Mutating an antibody Fv against a bacterial ASCH domain

The starting design is an antibody Fv that lays its long CDR-H3 loop across a bacterial ASCH domain-containing protein, supported by loops from both chains. All structures and binding effects described here come from computation and have not been measured in a laboratory.

Target sequence: MATFELTTHPLAFAHMEGGVKTVFVMPWSTPLSVMSSGDRIEFDDLGSISIGMVKRYPSLDELLEAEGFVNVVPEADDPDHAARLLRTSPGWNQTAERSNGVLAFRVRWAKRKA

Starting design: VH: QVQLQESGPGLVKPSETLSLTCTVSGGSISSGTSRWGWIRQPPGKGLEWIGSIYASGSTDYNPSLKSRVTISVDTSKNQFSLKMNSMTAADTAVYYCARNPEPDPGNLYYIGFKAFAYWGQGTLVTVSS VL: QSALTQPPSVSGAPGQRVAISCTGSSALIGAGSFVHWYQQLPRTAPKLLIYGSDQRASGVPDRFSGSQSGTSASLVITGLQPEDEADYFCQSYESSISLYVFGTGTKVTVL

Co-folded model of the target and the binder:
């Protein structure tokens, strides 16, 4: 089991904690490509999530269709809105997305830190 | 544009307490995504993380310094502070305040990294009798 | 104690390629770890160049790139310019003890 150390918005964590956001997404990168079932992501002082299945898609649009955009971005109105919210994130690497695709991390559970 | 500026005494006597303040402008210290840190660099040497404070008020400290370090925030002044007890000549360094990369306001799907994107100019603190 | 090791110095002529290694334990550079890179010009604060192992910070030229493999990370500067002469630090985070760790630093000299 590996633990990945990231930061996220408190409301995005709350959506994962509440079971509304069931898929966590990032552009492909070497460190993330080795993440597998049972690994964890620690989000600062917010809490942690456990990763179930990890799946790679050629594009964000394919990911959002296959996983269901509401499971990735529950507040989005449609898939194009979901994609804009993700792609405008400061951590989103569009070059990596175009060259190597995107990774979907299915959230098994979320646990808020005390 | 977020900007940080350190302030405090440049000279501290051995065994006394260092007190530094970082004033934040161009952004709010109480933003829920904000992470604030203190890092030091002895002259001609590398960087050492001292500790961080989160928007929640939670703190993390370098285990080697934890017994003598306190980091706090004053939201009314948009400032955060470092206190370090029992200063010695080995604590002579440039002290920097710093902040993590910030997502756009309202972006609920920001995924960030444990890095420091914004730095103050640094302030030299000399410990000398 | 936790350490990220870098060569003390590297050099290159203008236009050449230089690479700076950063090595550490699997707790610092390995599965689940990200490496960040900073440039420090003389008498200035560090500036974030690369974060998340391979992502350029805003305003950083394309000639800077980062990568990670195994327990090693690398910063590569192609098309070396005189203004690239600086100190470079890698940085990671050891989650088990909540510790930010900076590398030993590398001075890049442009010949």
């Amino acid at each position: 089991m590996a633990t990945f150390e990231l930061t996220t918005h408190p409301l995005a964590f709350a959506h994962m904690e509440g079971g509304v956001k069931t898929v966590f997404v990032m552009p492909w990168s070497t460190p993330l490509s080795v993440m597998s079932s049972g690994d964890r992501i620690e989000f600062d002082d917010l809490g942690s999530i456990s990763i179930g299945m990890v799946k790679r898609y050629p594009s964000l649009d394919e990911l959002l269709e296959a996983e269901g955009f509401v499971n990735v971005v529950p507040e989005a109105d449609d898939p194009d809105h979901a994609a804009r919210l993700l792609r405008t994130s400061p951590g989103w690497n569009q070059t990596a997305e175009r060259s190597n695709g995107v990774l979907a991390f299915r959230v098994r559970w979320a646990k808020r830190k005390a | 544009q977020v900007q940080l500026q350190e302030s405090g005494p440049g000279l501290v006597k051995p065994s006394e307490t260092l007190s530094l303040t970082c004033t934040v402008s161009g952004g709010s210290i109480s933003s829920g995504t904000s992470r604030w840190g203190w890092i030091r660099q002895p002259p001609g040497k590398g960087l050492e993380w001292i500790g961080s404070i989160y928007a929640s008020g939670s703190t993390d400290y370098n285990p080697s310094l934890k017994s003598r370090v306190t980091i706090s925030v004053d939201t009314s002044k948009n400032q955060f502070s470092l206190k370090m007890n029992s200063m010695t000549a080995a604590d002579t360094a440039v002290y920097y305040c710093a902040r993590n990369p910030e997502p756009d306001p309202g972006n609920l799907y920001y995924i960030g990294f444990k890095a420091f994107a914004y730095w103050g100019q640094g302030t030299l603190v000399t410990v000398s009798s | 104690q936790s350490a990220l090791t870098q060569p003390p110095s590297v050099s290159g002529a203008p236009g050449q390629r230089v690479a700076i290694s950063c090595t550490g334990s699997s707790a610092l550079i390995g599965a689940g770890s990200f490496v960040h890179w900073y440039q420090q010009l003389p008498r200035t604060a560090p500036k974030l160049l690369i974060y998340g192992s391979d992502q350029r910070a805003s305003g950083v030229p394309d000639r800077f790139s980062g990568s990670q493999s195994g327990t090693s990370a690398s910063l590569v500067i192609t098309g070396l310019q005189p203004e690239d002469e600086a100190d470079y630090f890698c940085q990671s985070y050891e989650s088990s003890i909540s510790l930010y760790v900076f590398g030993t630093g590398t001075k890049v000299t442009v010949l």

Antibody residues carry the prefix H: or L: for the heavy or light chain, and unprefixed residues belong to the target. Numbering is sequential along each chain.

In CDR-H3, H:G112 forms a backbone-to-backbone hydrogen bond with T7 in a target strand. Beside it, H:I111 rests against F24 and M26, and H:F113 against L6. H:K114 forms salt bridges with E5 and D44, and H:R35 also pairs with D44. From the light chain, L:F34 covers a hydrophobic patch made of F4, L6, P31 and L32. Each variant is built on the best design so far, called the template, and compared with it.

The H:S56→H variant's affinity is estimated to be close to that of the template. The CDR-H2 serine hydrogen-bonds to D45, whereas histidine only grazes it, which suggests that this bond contributes little. The serine stays.

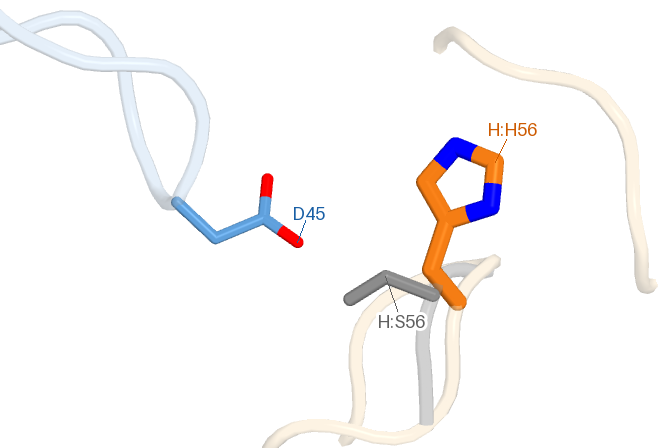
H:S56→H beside target D45, with the old side chain in gray, the new one in orange and the target in blue. The close-ups each come from a single predicted structure, whose polar contacts are dashed; some don't hold up in repeat predictions, and the text doesn't count them.

The binder bearing H:G112→T + L:D54→L is predicted to engage the target far less tightly than the template does. In the template, H:G112 bonds to T7, and L:D54 lightly meets S29 and T30. The variant cannot be placed reliably, so its contacts are unknown. A branched threonine may crowd the backbone pairing, but either mutation could be responsible. Neither is kept.

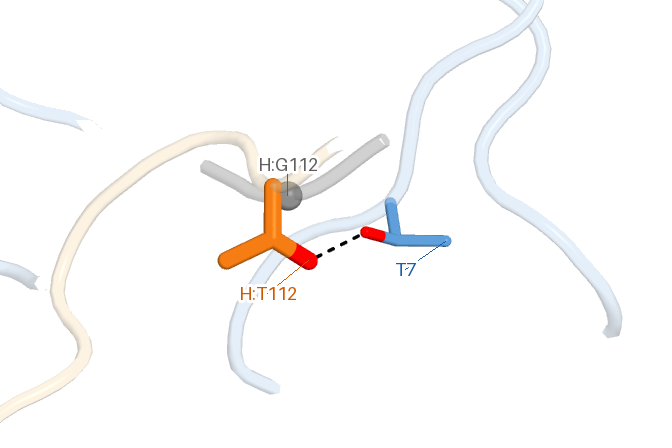
H:G112→T with target T7.

Following L:Y51→Q, the target is expected to be bound better than by the template. This framework position makes only marginal contact with G91 before and after. Nearby, however, L:D54 settles against S29 and gains hydrogen bonds to the backbone and side chain of T30. Removing the bulky ring may let CDR-L2 sit closer. This variant becomes the template.

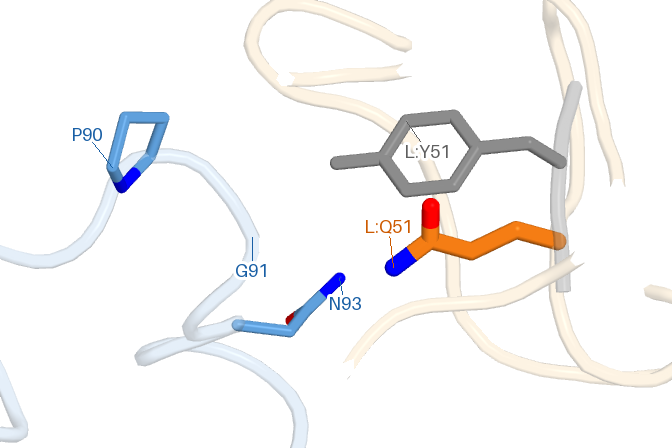
L:Y51→Q near target P90, G91 and N93.

The H:D104→W variant's affinity is estimated to be lower than the template's. Aspartate brushes P90, while tryptophan finds no lasting partner. H:P103 also loses contact with P90, and H:N107 loses a hydrogen bond to T88. The large ring seems to disturb CDR-H3 without adding a useful contact, and it is discarded.

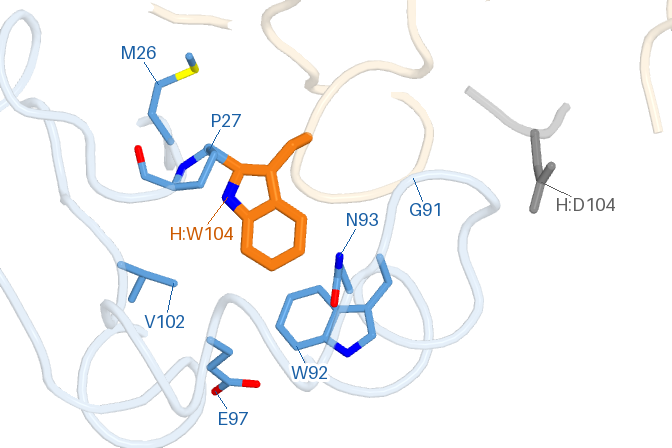
H:D104→W, with the old binder laid onto the new pose, near target residues including M26, P27, G91 and W92.

The binder bearing H:N100→D is predicted to engage the target more tightly than the template does. Both residues only skim T7. Farther along CDR-H3, H:N107 gains a hydrogen bond to the T88 backbone, and the H:Y109 backbone gains one to S89, although that tyrosine leaves P74. The benefit may therefore come through loop shape. The aspartate is carried forward.

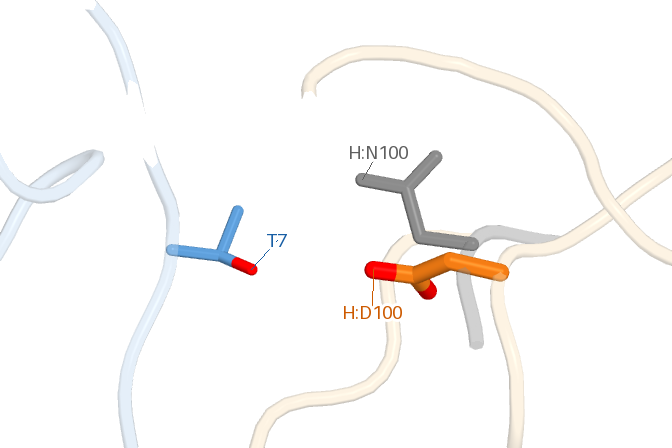
H:N100→D beside target T7.

Following H:E102→G + L:F34→L, binding is expected to be far worse than the template's. Glycine gives up a faint contact with P90. Leucine still meets F4 and P31 but misses L6 and L32, leaving part of the hydrophobic patch uncovered. That is a plausible cost, though this pair alone cannot apportion it. The template is unchanged.

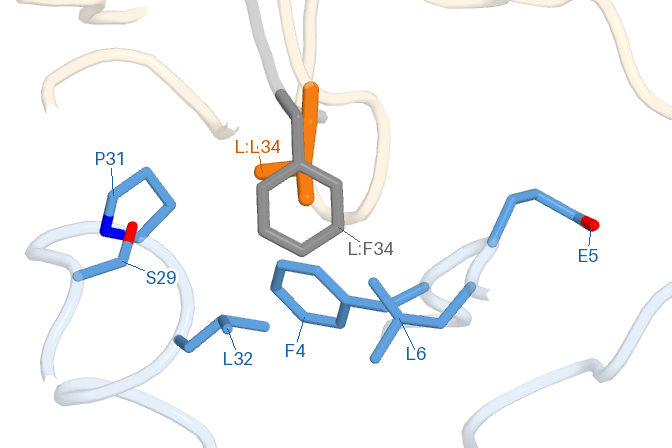
L:F34→L among target F4, L6, P31 and L32.

The H:P101→Q variant's affinity is estimated to be about equal to the template's. Proline lies against P90, whereas glutamine only just reaches P90 and G91, and the loop loses hydrogen bonds to T88 and S89. The contacts do not explain why these losses cost so little. The mutation is not adopted.

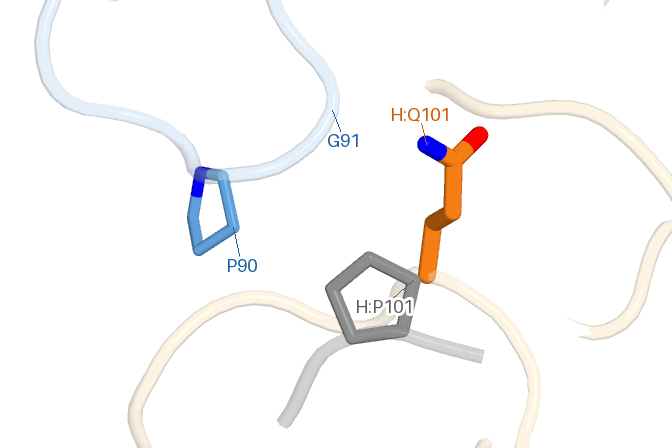
H:P101→Q near target P90 and G91.

The binder bearing H:G112→D + L:G52→A is modelled to hold the target less tightly than the template does. Aspartate retains the backbone pairing with T7 but loses glycine's other hydrogen bond to that residue. Alanine, like the glycine it replaces, scarcely meets S29 and P31. The contacts point toward H:G112 as the sensitive site, although its effect is not isolated. Both glycines stay.

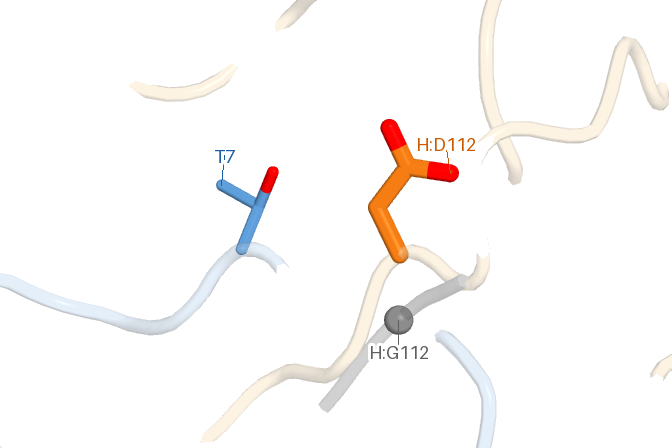
H:G112→D with target T7.

Following L:F34→L alone, the target is expected to be bound worse than by the template. Contact with L6 and L32 is again lost, so hydrophobicity seems insufficient without the breadth of the aromatic ring. The drop is smaller than with H:E102→G + L:F34→L on the same template, implying that the glycine adds to the cost in that pairing. Phenylalanine is retained.

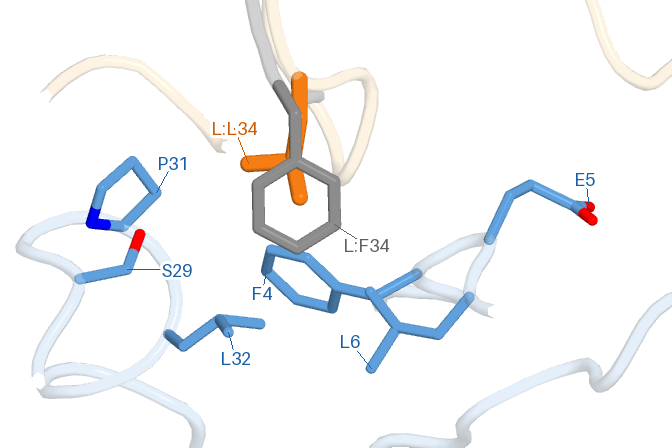
The single mutation L:F34→L with target F4, L6, P31 and L32.

The H:S56→G + L:F34→R + L:S95→G variant's affinity is estimated to be far below the template's. The glycines remove side chains that meet D45 and E5, and arginine brings a charge to the position covering the hydrophobic patch. No dependable model of the complex emerges. Arginine is a likely cause, given the result with leucine, but the mutations are not separated, and all are dropped.

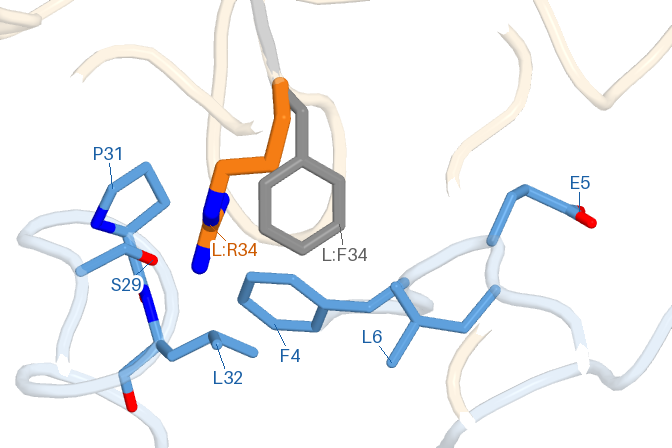
L:F34→R, with the variant laid onto the earlier design's pose, among target F4, L6, P31 and L32.

The binder bearing H:G32→R + H:P101→Q + H:E102→G is predicted to engage the target more tightly than the template does. Arginine makes glancing contact with acidic D45, where glycine had no stable partner. H:Q101 trades proline's contact with P90 for a hydrogen bond from its backbone to T7, H:G102 remains at the edge of P90, and H:I111 gains contact with P27 and G91. Since H:P101→Q was neutral alone and H:E102→G appeared costly in another pairing, the effects seem to depend on context, perhaps through a rearranged loop. All three enter the template.

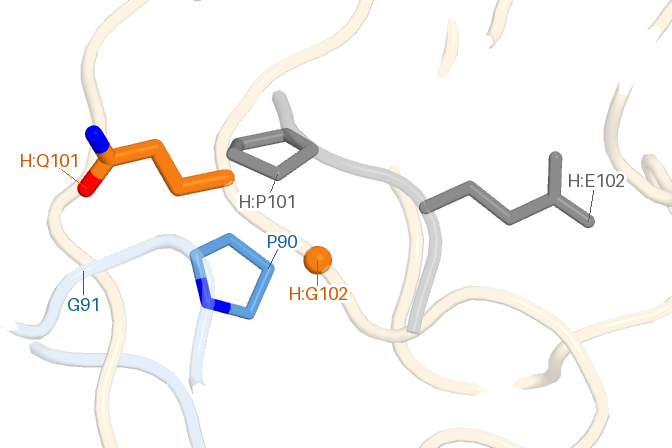
H:P101→Q + H:E102→G, with the old binder laid onto the new pose, near target P90 and G91.

Following H:G102→E + H:I111→A + H:F113→Q, binding is expected to be far worse than the template's. In the template, H:I111 nestles among F24, M26, P27, G91 and W92, and H:F113 lies against L6 and M26. The variant has no trustworthy bound arrangement. Shortening one side chain and making the other polar probably strips the hydrophobic center, though restoring glutamate near P90 may also matter. None is kept.

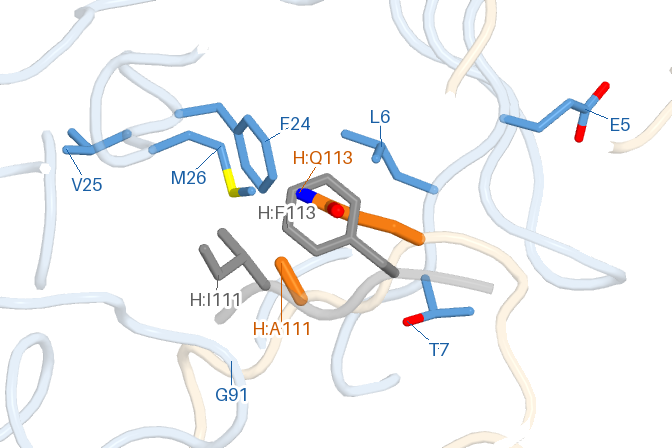
H:I111→A + H:F113→Q with target residues including L6, F24, M26 and G91.

The L:Y100→F variant's affinity is estimated to be similar to the template's. Neither ring makes sustained contact with the target, so the hydroxyl appears dispensable. H:K114 gains a salt bridge to E5 without a clear benefit, and the tyrosine stays.

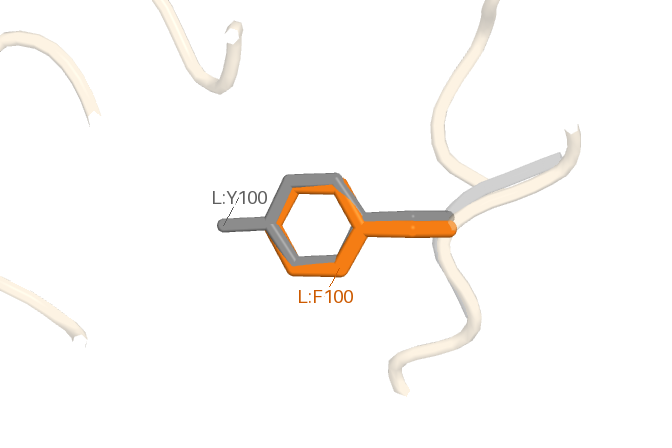
L:Y100→F, with no target residue close enough to be drawn.

The binder bearing H:K114→P is predicted to engage the target much less tightly than the template does. Proline touches E5 and T7 but cannot replace lysine's salt bridge to D44, and H:I111 loses P27, G91 and W92. Proline both removes a charge and constrains the backbone near the pairing with T7, and either could hurt. Lysine is retained.

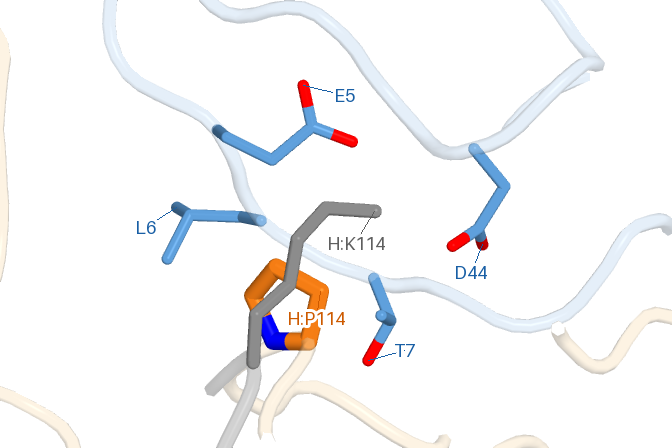
H:K114→P with target E5, L6, T7 and D44.

Following L:D54→S, the target is expected to be bound worse than by the template. Serine preserves the hydrogen bonds to T30 but loses aspartate's contact with S29, while H:I111 slips from P27. Aspartate's longer reach or its charge may matter beyond those bonds, and it stays.

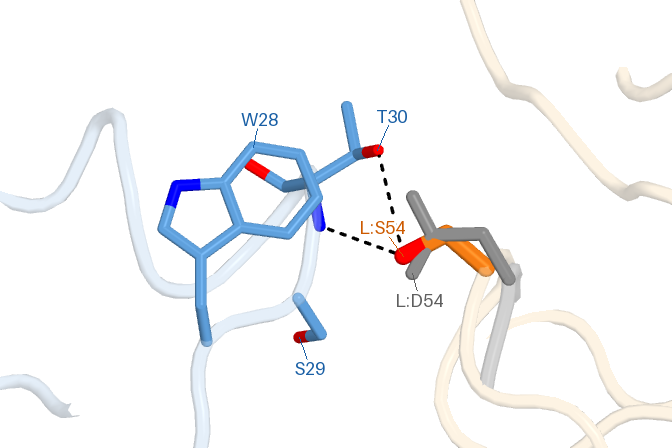
L:D54→S beside target W28, S29 and T30.

The L:Y93→K variant's affinity is estimated to be close to the template's. Lysine lies against E5 as tyrosine does, without forming a salt bridge. H:I111 loses P27, G91 and W92, but new contacts, including a backbone hydrogen bond between H:Y110 and target H9, may compensate. The template is unchanged.

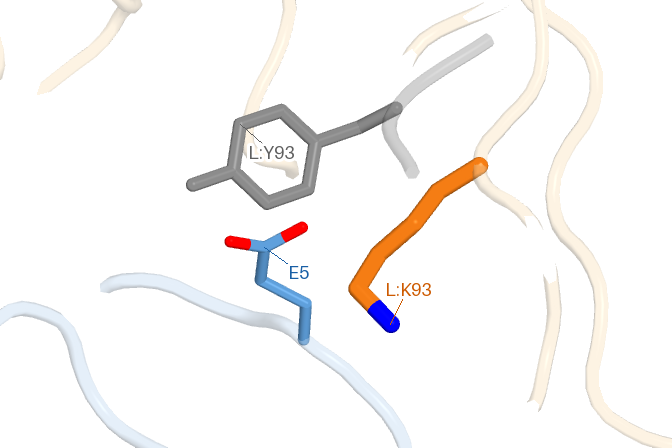
L:Y93→K beside target E5.

The binder bearing H:P103→G + H:G106→F is predicted to engage the target more tightly than the template does. Glycine gives up proline's contact with target H9 and only brushes P90, while H:F106, like the glycine before it, has no stable target partner. Elsewhere, H:K114 gains a salt bridge to E5 and closer contact with D44. An indirect effect on loop shape is plausible, but neither mutation can be credited alone. Both are kept.

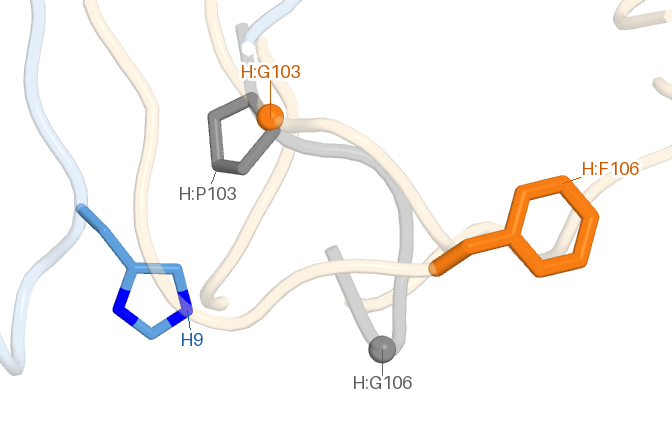
H:P103→G + H:G106→F near target H9.

This last variant is the best overall, and its predicted binding is far better than that of the starting design. It carries H:G32→R + H:N100→D + H:P101→Q + H:E102→G + H:P103→G + H:G106→F + L:Y51→Q, and its interface is modelled with confidence.

Final design: VH: QVQLQESGPGLVKPSETLSLTCTVSGGSISSRTSRWGWIRQPPGKGLEWIGSIYASGSTDYNPSLKSRVTISVDTSKNQFSLKMNSMTAADTAVYYCARDQGGDPFNLYYIGFKAFAYWGQGTLVTVSS VL: QSALTQPPSVSGAPGQRVAISCTGSSALIGAGSFVHWYQQLPRTAPKLLIQGSDQRASGVPDRFSGSQSGTSASLVITGLQPEDEADYFCQSYESSISLYVFGTGTKVTVL

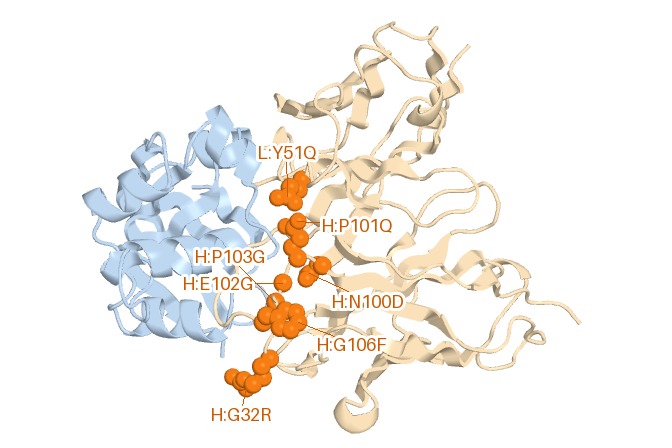
The final complex, with the target in pale blue, the binder in pale orange and the side chains that differ from the start as orange spheres.

Against this target, the predictions favor preserving the central stretch of CDR-H3: large hydrophobic side chains at H:I111 and H:F113 for the surface formed by L6, F24, M26 and W92, glycine at H:G112 for pairing with T7, and a flexible positive side chain at H:K114 for E5 and D44. The evidence for the first three positions comes only from combined mutations. In the light chain, the predictions favor a broad aromatic ring at L:F34, aspartate at L:D54 beside S29 and T30, and glutamine over tyrosine at L:Q51. H:S56, L:Y93 and L:Y100 tolerate the single substitutions tried.

The predicted gains come from around these anchors, apparently by adjusting how the loops sit. They include H:D100, despite its like charge near D44 in the final model, and grouped heavy-chain mutations that are best carried together. The predictions argue against shrinking the hydrophobic anchors or making them polar, adding a side chain at H:G112, putting proline at H:K114, and placing tryptophan at H:D104.